# Changes to a minibinder against a Knr4/Smi1-like protein

The target is a Knr4/Smi1-like domain-containing protein from Eubacteriales.

Target sequence: MAIKSFGQAKMEDIRLIEKKYDVKLPDDYINFLLDYNGGDVELDDDNNVYVRYLKNYIHVDILLGINTGNTDLDIEKWTDDYKHDMREGMIIIGHSYEHGFIVLNCYPNNQCISYWDDTYEFECSDDESNNYFMTDTFNELVKGII

Starting binder (77 residues): HDLTDEEYQAGVDELVAEIAGQVEDPDFKALVRLAGEEAAEDRKKKGTSPRKGLKLLRKKLERLAKFQRAMEERRRQ

Predicted structure:
């Protein structure tokens, strides 16, 4: 097991997140919140995700939760702190310690997981292009972790 | 007016010391120091101004320290 969970989220709290951000969370991510509610990911080559447009790997080091007991581990804190720098429907759900944020994109008919290079670590990143597709689904993102 | 290279490096060194002092884990302190070393090279490659580079590094390191302190607190529980 490559993840040390933050506990189990309550379904009512998950629904409050959906209402707060006016999104519908994908079922696989909801199941992860119910079972793990985020977690600290141990260093492992299986938690590396190849990002085609970066031609590089992004480590998933932490996945955020709901009401974890520390707001710095909560989806709400980070999403609220950065919402003016993001499009509607984007939720910060994790972090790569060497790089930047893992983002869940909840647009209708176009949900995916992306890497947001908010500090411009990669040479290809600029103010217009710093969000990079990672996986179509949350389960694909975490397949080596859970 | 922007910083000289020497002023930039002094700012990085001060920031790294500040952030490393906020966490307990020696491996994380080493990661912070490495991030500071890489920042100067990365800034030059991207052509980022010294002030913008230092601002971006502070943003990154402060965020990392928040996560590390949160994990240190959980381990004590």
């Amino acid at each position: 097991m490559a993840i040390k969970s933050f506990g189990q989220a309550k379904m009512e709290d998950i629904r409050l997140i959906e209402k707060k951000y006016d999104v519908k969370l994908p079922d696989d991510y909801i199941n992860f919140l119910l079972d793990y509610n985020g977690g600290d990911v141990e260093l492992d080559d299986d938690n590396n995700v190849y990002v085609r447009y970066l031609k590089n790997y992004i480590h998933v080091d932490i996945l955020l939760g709901i009401n974890t007991g520390n707001t710095d581990l909560d989806i709400e804190k980070w999403t609220d702190d950065y919402k003016h720098d993001m499009r509607e429907g984007m939720i910060i759900i994790g972090h790569s310690y060497e790089h930047g944020f893992i983002v869940l994109n909840c647009y209708p008919n176009n949900q995916c997981i992306s890497y947001w290079d908010d500090t411009y670590e990669f040479e290809c990143s600029d103010d217009e292009s710093n969000n990079y597709f990672m996986t179509d689904t949350f389960n694909e993102l975490v397949k080596g972790i859970i | 007016h922007d910083l000289t290279d020497e002023e930039y490096q002094a700012g990085v060194d001060e920031l790294v010391a500040e952030i490393a002092g906020q966490v307990e884990d020696p491996d994380f302190k080493a990661l912070v120091r490495l991030a500071g070393e890489e920042a100067a090279e990365d800034r030059k490659k991207k052509g980022t101004s010294p002030r913008k580079g230092l601002k971006l590094l502070r943003k990154k390191l402060e965020r990392l320290a928040k996560f590390q302190r949160a994990m240190e607190e959980r381990r004590r529980q």

All structures and binding effects described here are computed, and none has been measured.

## 1. L56I

The predicted verdict on L56I is essentially unchanged binding. In the binder's third helix, L56 rests against Y120 in a target loop, whereas isoleucine meets the flanking T119 and E121. Binder K46 gains a salt bridge to target E121, and binder K59 loses one to target D118. These shifts appear to balance, and the starting binder remains the parent sequence.

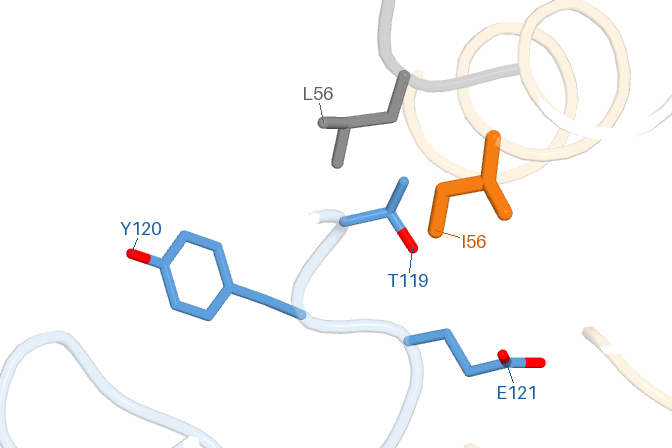
L56I beside target T119, Y120 and E121, with the old side chain in gray, the new one in orange and target residues in blue. These views use one predicted model apiece and draw its polar contacts as dashes; some don't hold up in repeat predictions, and the text doesn't count them.

## 2. F67L

The F67L substitution greatly enhances predicted affinity for the target. Both side chains, projecting from helix 3, contact target I62, W78, H95 and Y97. Nearby, binder R63 gives up a salt bridge to target D118 while gaining a hydrogen bond to the S96 backbone and contact with G100. The smaller, more flexible leucine may fit this largely hydrophobic pocket better and let R63 settle against the target strands. F67L is carried forward in the parent sequence.

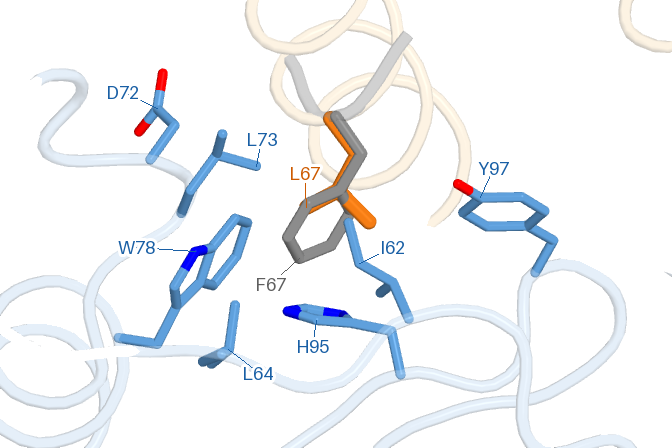
F67L among target I62, L73, W78, H95 and Y97.

## 3. K59H

Relative to the parent sequence, K59H lowers predicted affinity. K59, in helix 3, lies against target Y82 and T119 and forms a salt bridge with D118. Histidine hydrogen-bonds to Y82 but loses the other two partners. Being shorter and mostly uncharged, it is probably a poor replacement for lysine opposite an aspartate, and the change is dropped.

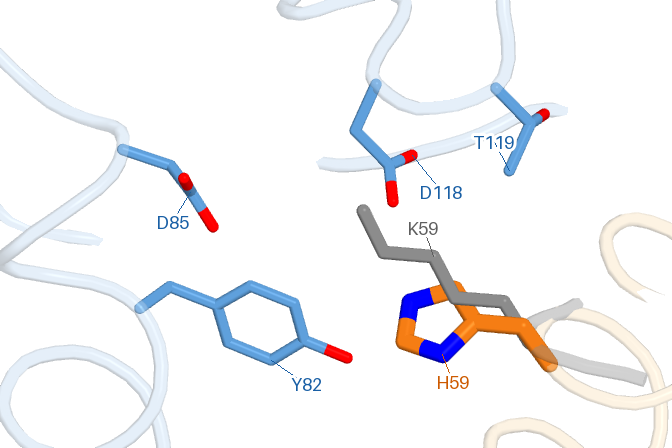
K59H near target Y82, D118 and T119.

## 4. R63L

The predicted effect of R63L is that binding gets much weaker. From helix 3, R63 lies against target W78, H95, G100 and F101, and hydrogen-bonds to H95 and the backbone of S96 and H99. With leucine, the binder has no reliably modelled position on the target. Leucine lacks both the reach and the hydrogen-bond donors of arginine, which suggests that R63 anchors the complex. It is retained.

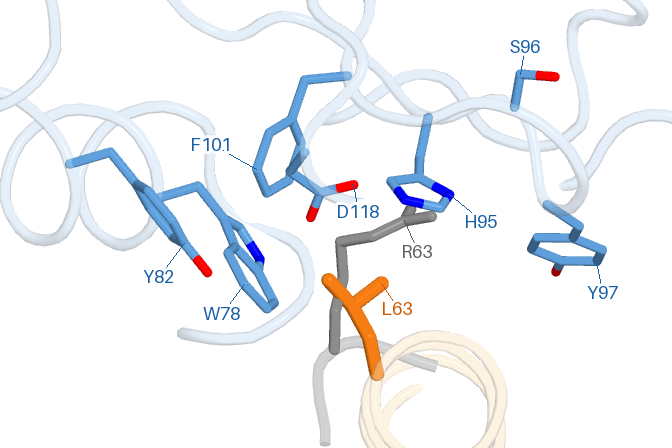
R63L with target W78, H95, S96 and F101.

## 5. K46E

K46E pushes predicted binding downward. K46, in helix 2, contacts Y120 and E123 in an acidic target loop and hydrogen-bonds to the backbone of F122, E123 and S125. Glutamate only grazes target E121 and E123. It cannot donate hydrogen bonds to backbone carbonyls, and its charge is probably unwelcome here. The parent sequence keeps K46.

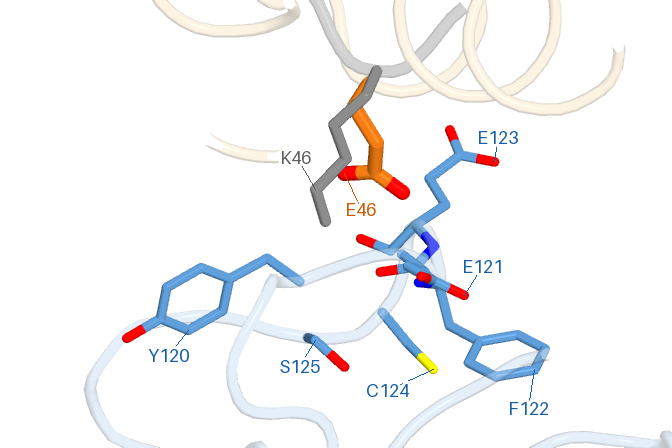
K46E beside the target loop from Y120 to S125.

## 6. L64G

With L64G, the binder is expected to bind less strongly. L64, in helix 3, leans on target Y97, while glycine makes no lasting contact. Binder R63 also loses its hydrogen bonds to target H95, S96 and H99. New contacts, including binder F28 with target Y97, evidently do not compensate. Glycine removes hydrophobic surface and may loosen the helix next to R63. The change is not kept.

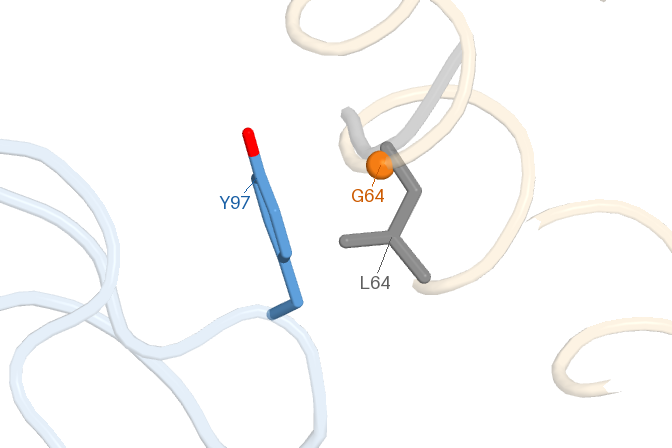
L64G opposite target Y97.

## 7. L64Y

The computed verdict on L64Y is reduced binding. Where leucine touches only target Y97, tyrosine contacts Y97 and E98 and hydrogen-bonds to their backbone, although binder R63 loses its bond to the target H99 backbone. The richer contacts at position 64 do not explain the decline. Together with the glycine result, it suggests that a medium-sized hydrophobic side chain fits best, and L64 stays.

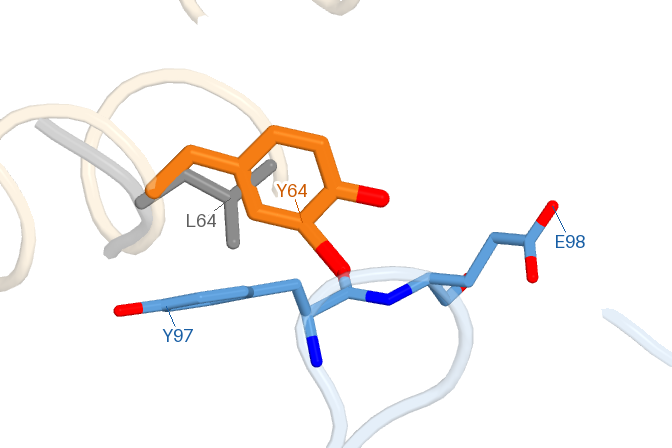
L64Y with target Y97 and E98.

## 8. A70D

The A70D substitution sharply reduces predicted affinity. A70, in helix 3, sits against L73 in a target loop, and the aspartate design yields no dependable model of the complex. A larger, charged group is plausibly hard to accommodate against a leucine, particularly with target D72 nearby. The change is discarded.

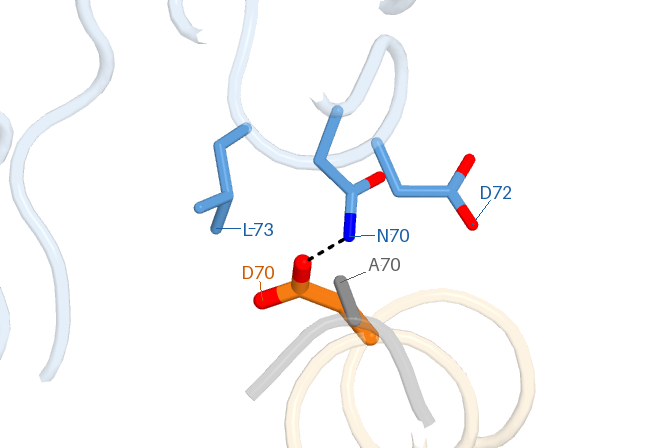
A70D near target N70, D72 and L73.

## 9. K66G

With the parent sequence as the baseline, K66G lowers computed affinity. K66, in helix 3, runs along target D72 and W78, close to the similarly charged K77. Glycine keeps only marginal contact with D72. Any relief of repulsion seems to be outweighed by the lost packing against tryptophan and by glycine's low helix propensity. K66 is retained.

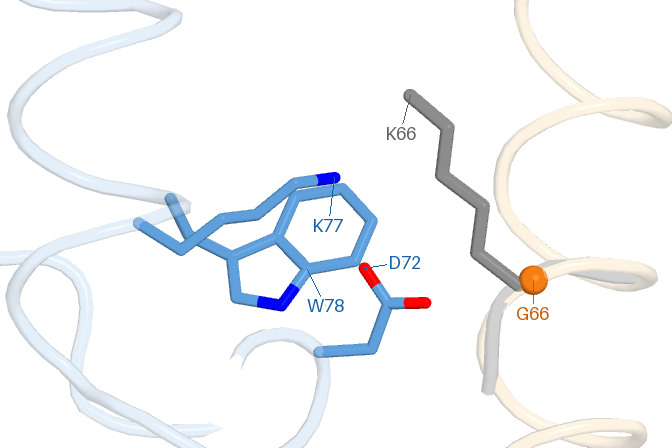
K66G with target D72, K77 and W78.

## 10. M71Q

The predicted effect of M71Q is that binding becomes neither stronger nor weaker. M71, late in helix 3, nestles against target F6, D40 and L73, whereas glutamine hydrogen-bonds to D40 and Y97. Elsewhere, binder L67 loses contact with target I62, and binder R63 and R74 lose bonds to the backbone of target H99 and F6, respectively. The new polar contacts may offset these losses at a site of mixed character. The parent sequence is unchanged.

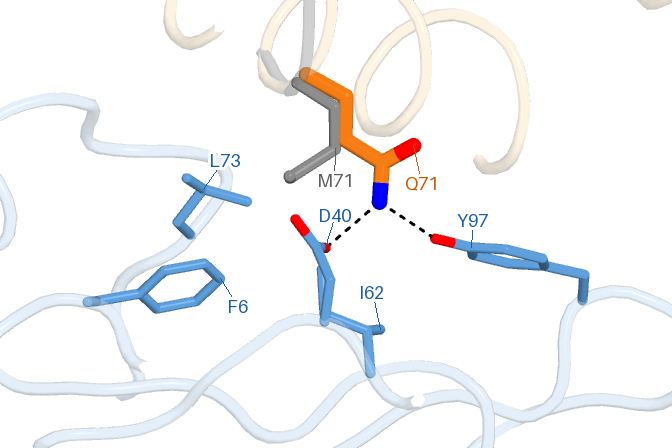
M71Q among target F6, D40, L73 and Y97.

## 11. R63F

R63F pushes predicted binding steeply downward. As with leucine, no trustworthy binding arrangement emerges. A phenyl ring might seem suited to target W78 and F101, but it cannot reproduce arginine's hydrogen bonds to H95, S96 and H99. Hydrophobic bulk alone appears insufficient, and R63 stays.

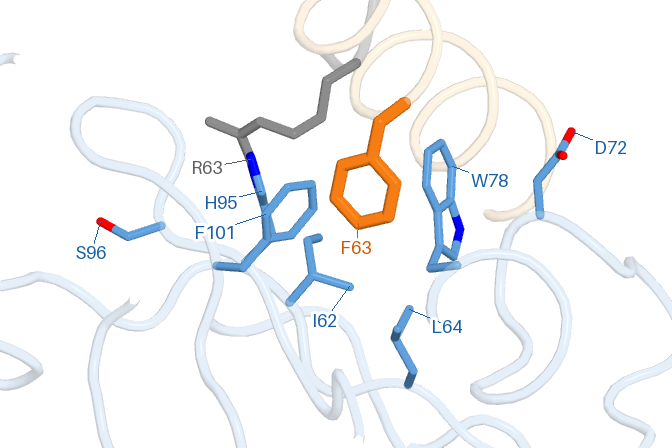
R63F with target W78, H95, S96 and F101.

## 12. K46A

A binder carrying K46A is predicted to bind less strongly. Alanine merely brushes target Y120 and forms none of lysine's bonds to the backbone of F122, E123 and S125. Binder L56 also loses contact with target Y120. Since a neutral replacement fares poorly as well as an acidic one, lysine itself probably contributes through its reach and amino group. The change is dropped.

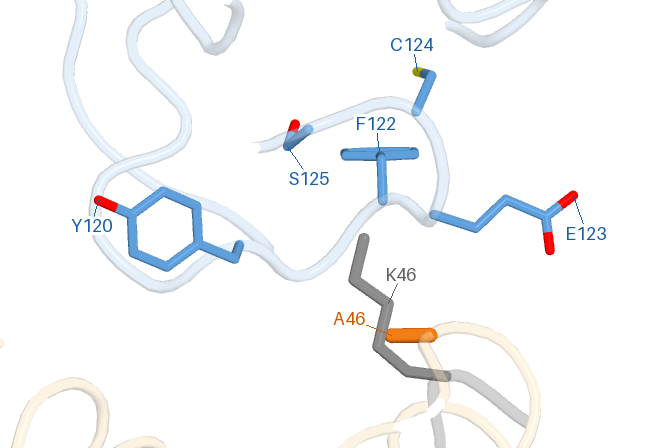
K46A beside target Y120, F122, E123 and S125.

## 13. A70I

The predicted verdict on A70I is greatly reduced binding. Isoleucine keeps alanine's contact with target L73 and adds D72. Further along the interface, however, binder L67 loses target W78, and binder K60 and R63 lose bonds to the backbone of target E98 and H99, respectively. The branched side chain may wedge helix 3 out of place. With both aspartate and isoleucine disfavored, limited space is the likely common cause, and A70 is kept.

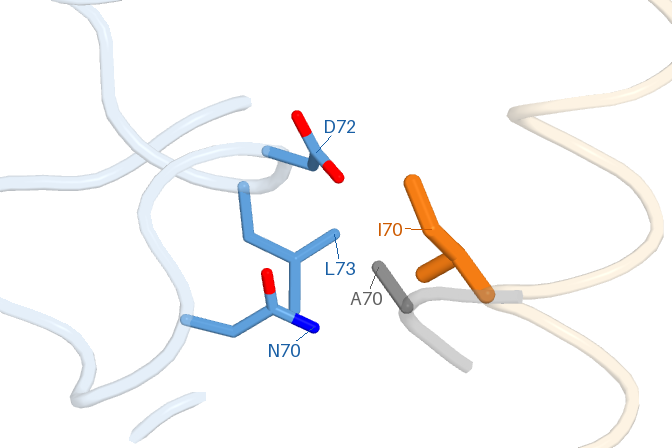
A70I near target N70, D72 and L73.

## 14. R74L

The R74L substitution reduces predicted affinity. Near the end of helix 3, R74 both lies against target F6 and hydrogen-bonds to its backbone. Leucine preserves only the nonpolar contact. The missing bond, and perhaps the loss of positive charge facing an acidic target, could account for the decline. The parent sequence keeps R74.

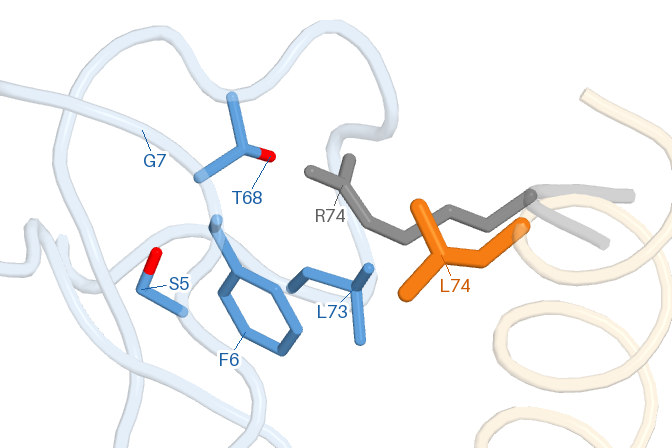
R74L with target S5, F6 and G7.

## 15. R63Y

Against the parent sequence, R63Y lowers predicted affinity by a wide margin. Tyrosine still contacts target W78, H95 and F101, and it hydrogen-bonds to D118, but arginine's bonds to H95, S96 and H99 are absent. Binder L56 also loses contact with target T119 and Y120. All three replacements at position 63 thus point to a need for arginine's charged head and its multiple donors. R63 remains.

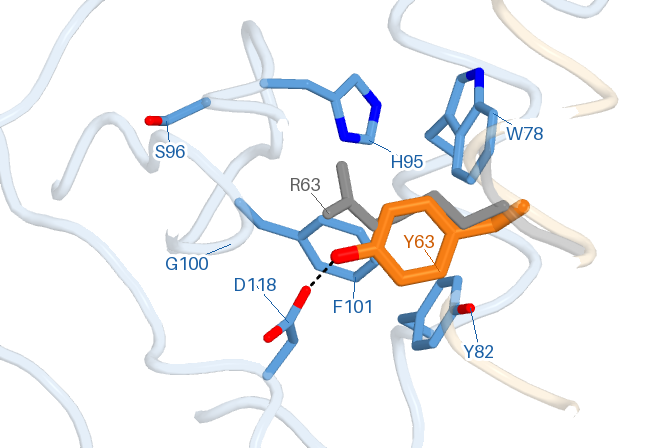
R63Y among target W78, H95, S96, F101 and D118.

## 16. L67N

The effect of L67N is that predicted binding gets far weaker. Leucine occupies the pocket formed by target I62, W78, H95 and Y97, while asparagine leaves the binder without a credible placement. The two are similar in size, so the likely difficulty is burying a polar amide among these residues. Given the phenylalanine result, the pocket seems to prefer a side chain that is both nonpolar and compact. L67 is retained.

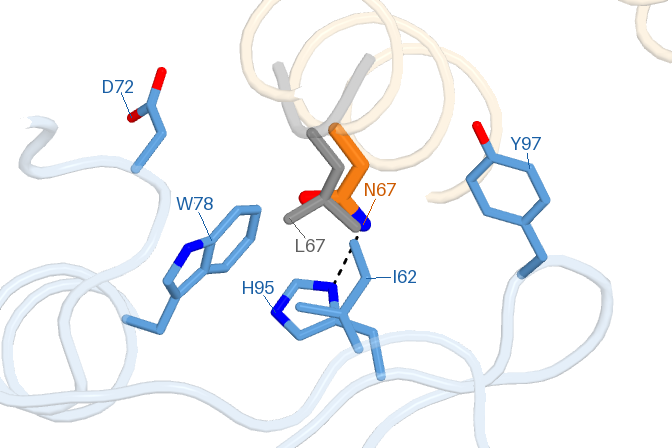
L67N among target I62, W78, H95 and Y97.

## 17. R43Y

R43Y pushes predicted binding upward. R43, in helix 2, has no persistent contact with the target. Tyrosine hydrogen-bonds to the side chain and backbone of target T119 and rests against E121. Binder L31, A35 and A39 gain contacts with target Y97, E98 and E121, respectively, while binder K60 loses packing against E121. The rigid ring and its hydroxyl probably help seat helix 2 against the target loops. R43Y is carried forward.

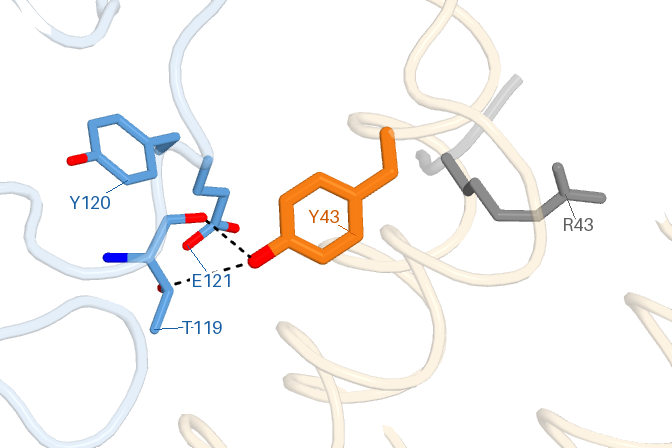
R43Y beside target T119, Y120 and E121.

## The final design

The best design overall is F67L+R43Y. It is predicted to bind far better than the starting binder, and its interface is modelled with confidence.

Final sequence: HDLTDEEYQAGVDELVAEIAGQVEDPDFKALVRLAGEEAAEDYKKKGTSPRKGLKLLRKKLERLAKLQRAMEERRRQ

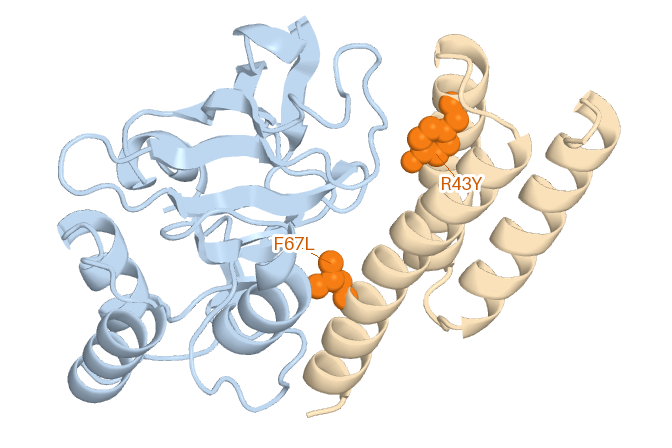
The final complex, with the target in pale blue, the binder in pale orange and the changed side chains, Y43 and L67, as orange spheres.

## What the predictions favor against this target

The predictions place the core of the interface at binder positions 63, 67 and 70 in helix 3. They favor arginine at 63, hydrogen-bonded to target H95 and the nearby backbone; leucine at 67, in the pocket of target I62, W78, H95 and Y97; and a side chain as small as alanine at 70, against target L73. The largest predicted losses come from replacing R63, making position 67 polar or enlarging position 70.

Around this core, the predictions favor leucine at binder position 64 and long, basic side chains at 59, 66 and 74, which meet target D118, W78 and F6, respectively. Glycine at 64 or 66 is disfavored. Positions 56 and 71 are more tolerant, accepting isoleucine and glutamine, respectively, with little predicted effect.

In helix 2, the predictions favor hydrogen-bond donors that reach the target loop from T119 to S125: tyrosine at binder position 43 and lysine at 46, where acidic or very short side chains are best avoided. Extra contacts alone do not ensure a predicted gain, as L64Y and A70I show; the favored changes improve the fit while preserving the bonds from binder R63 to the target backbone.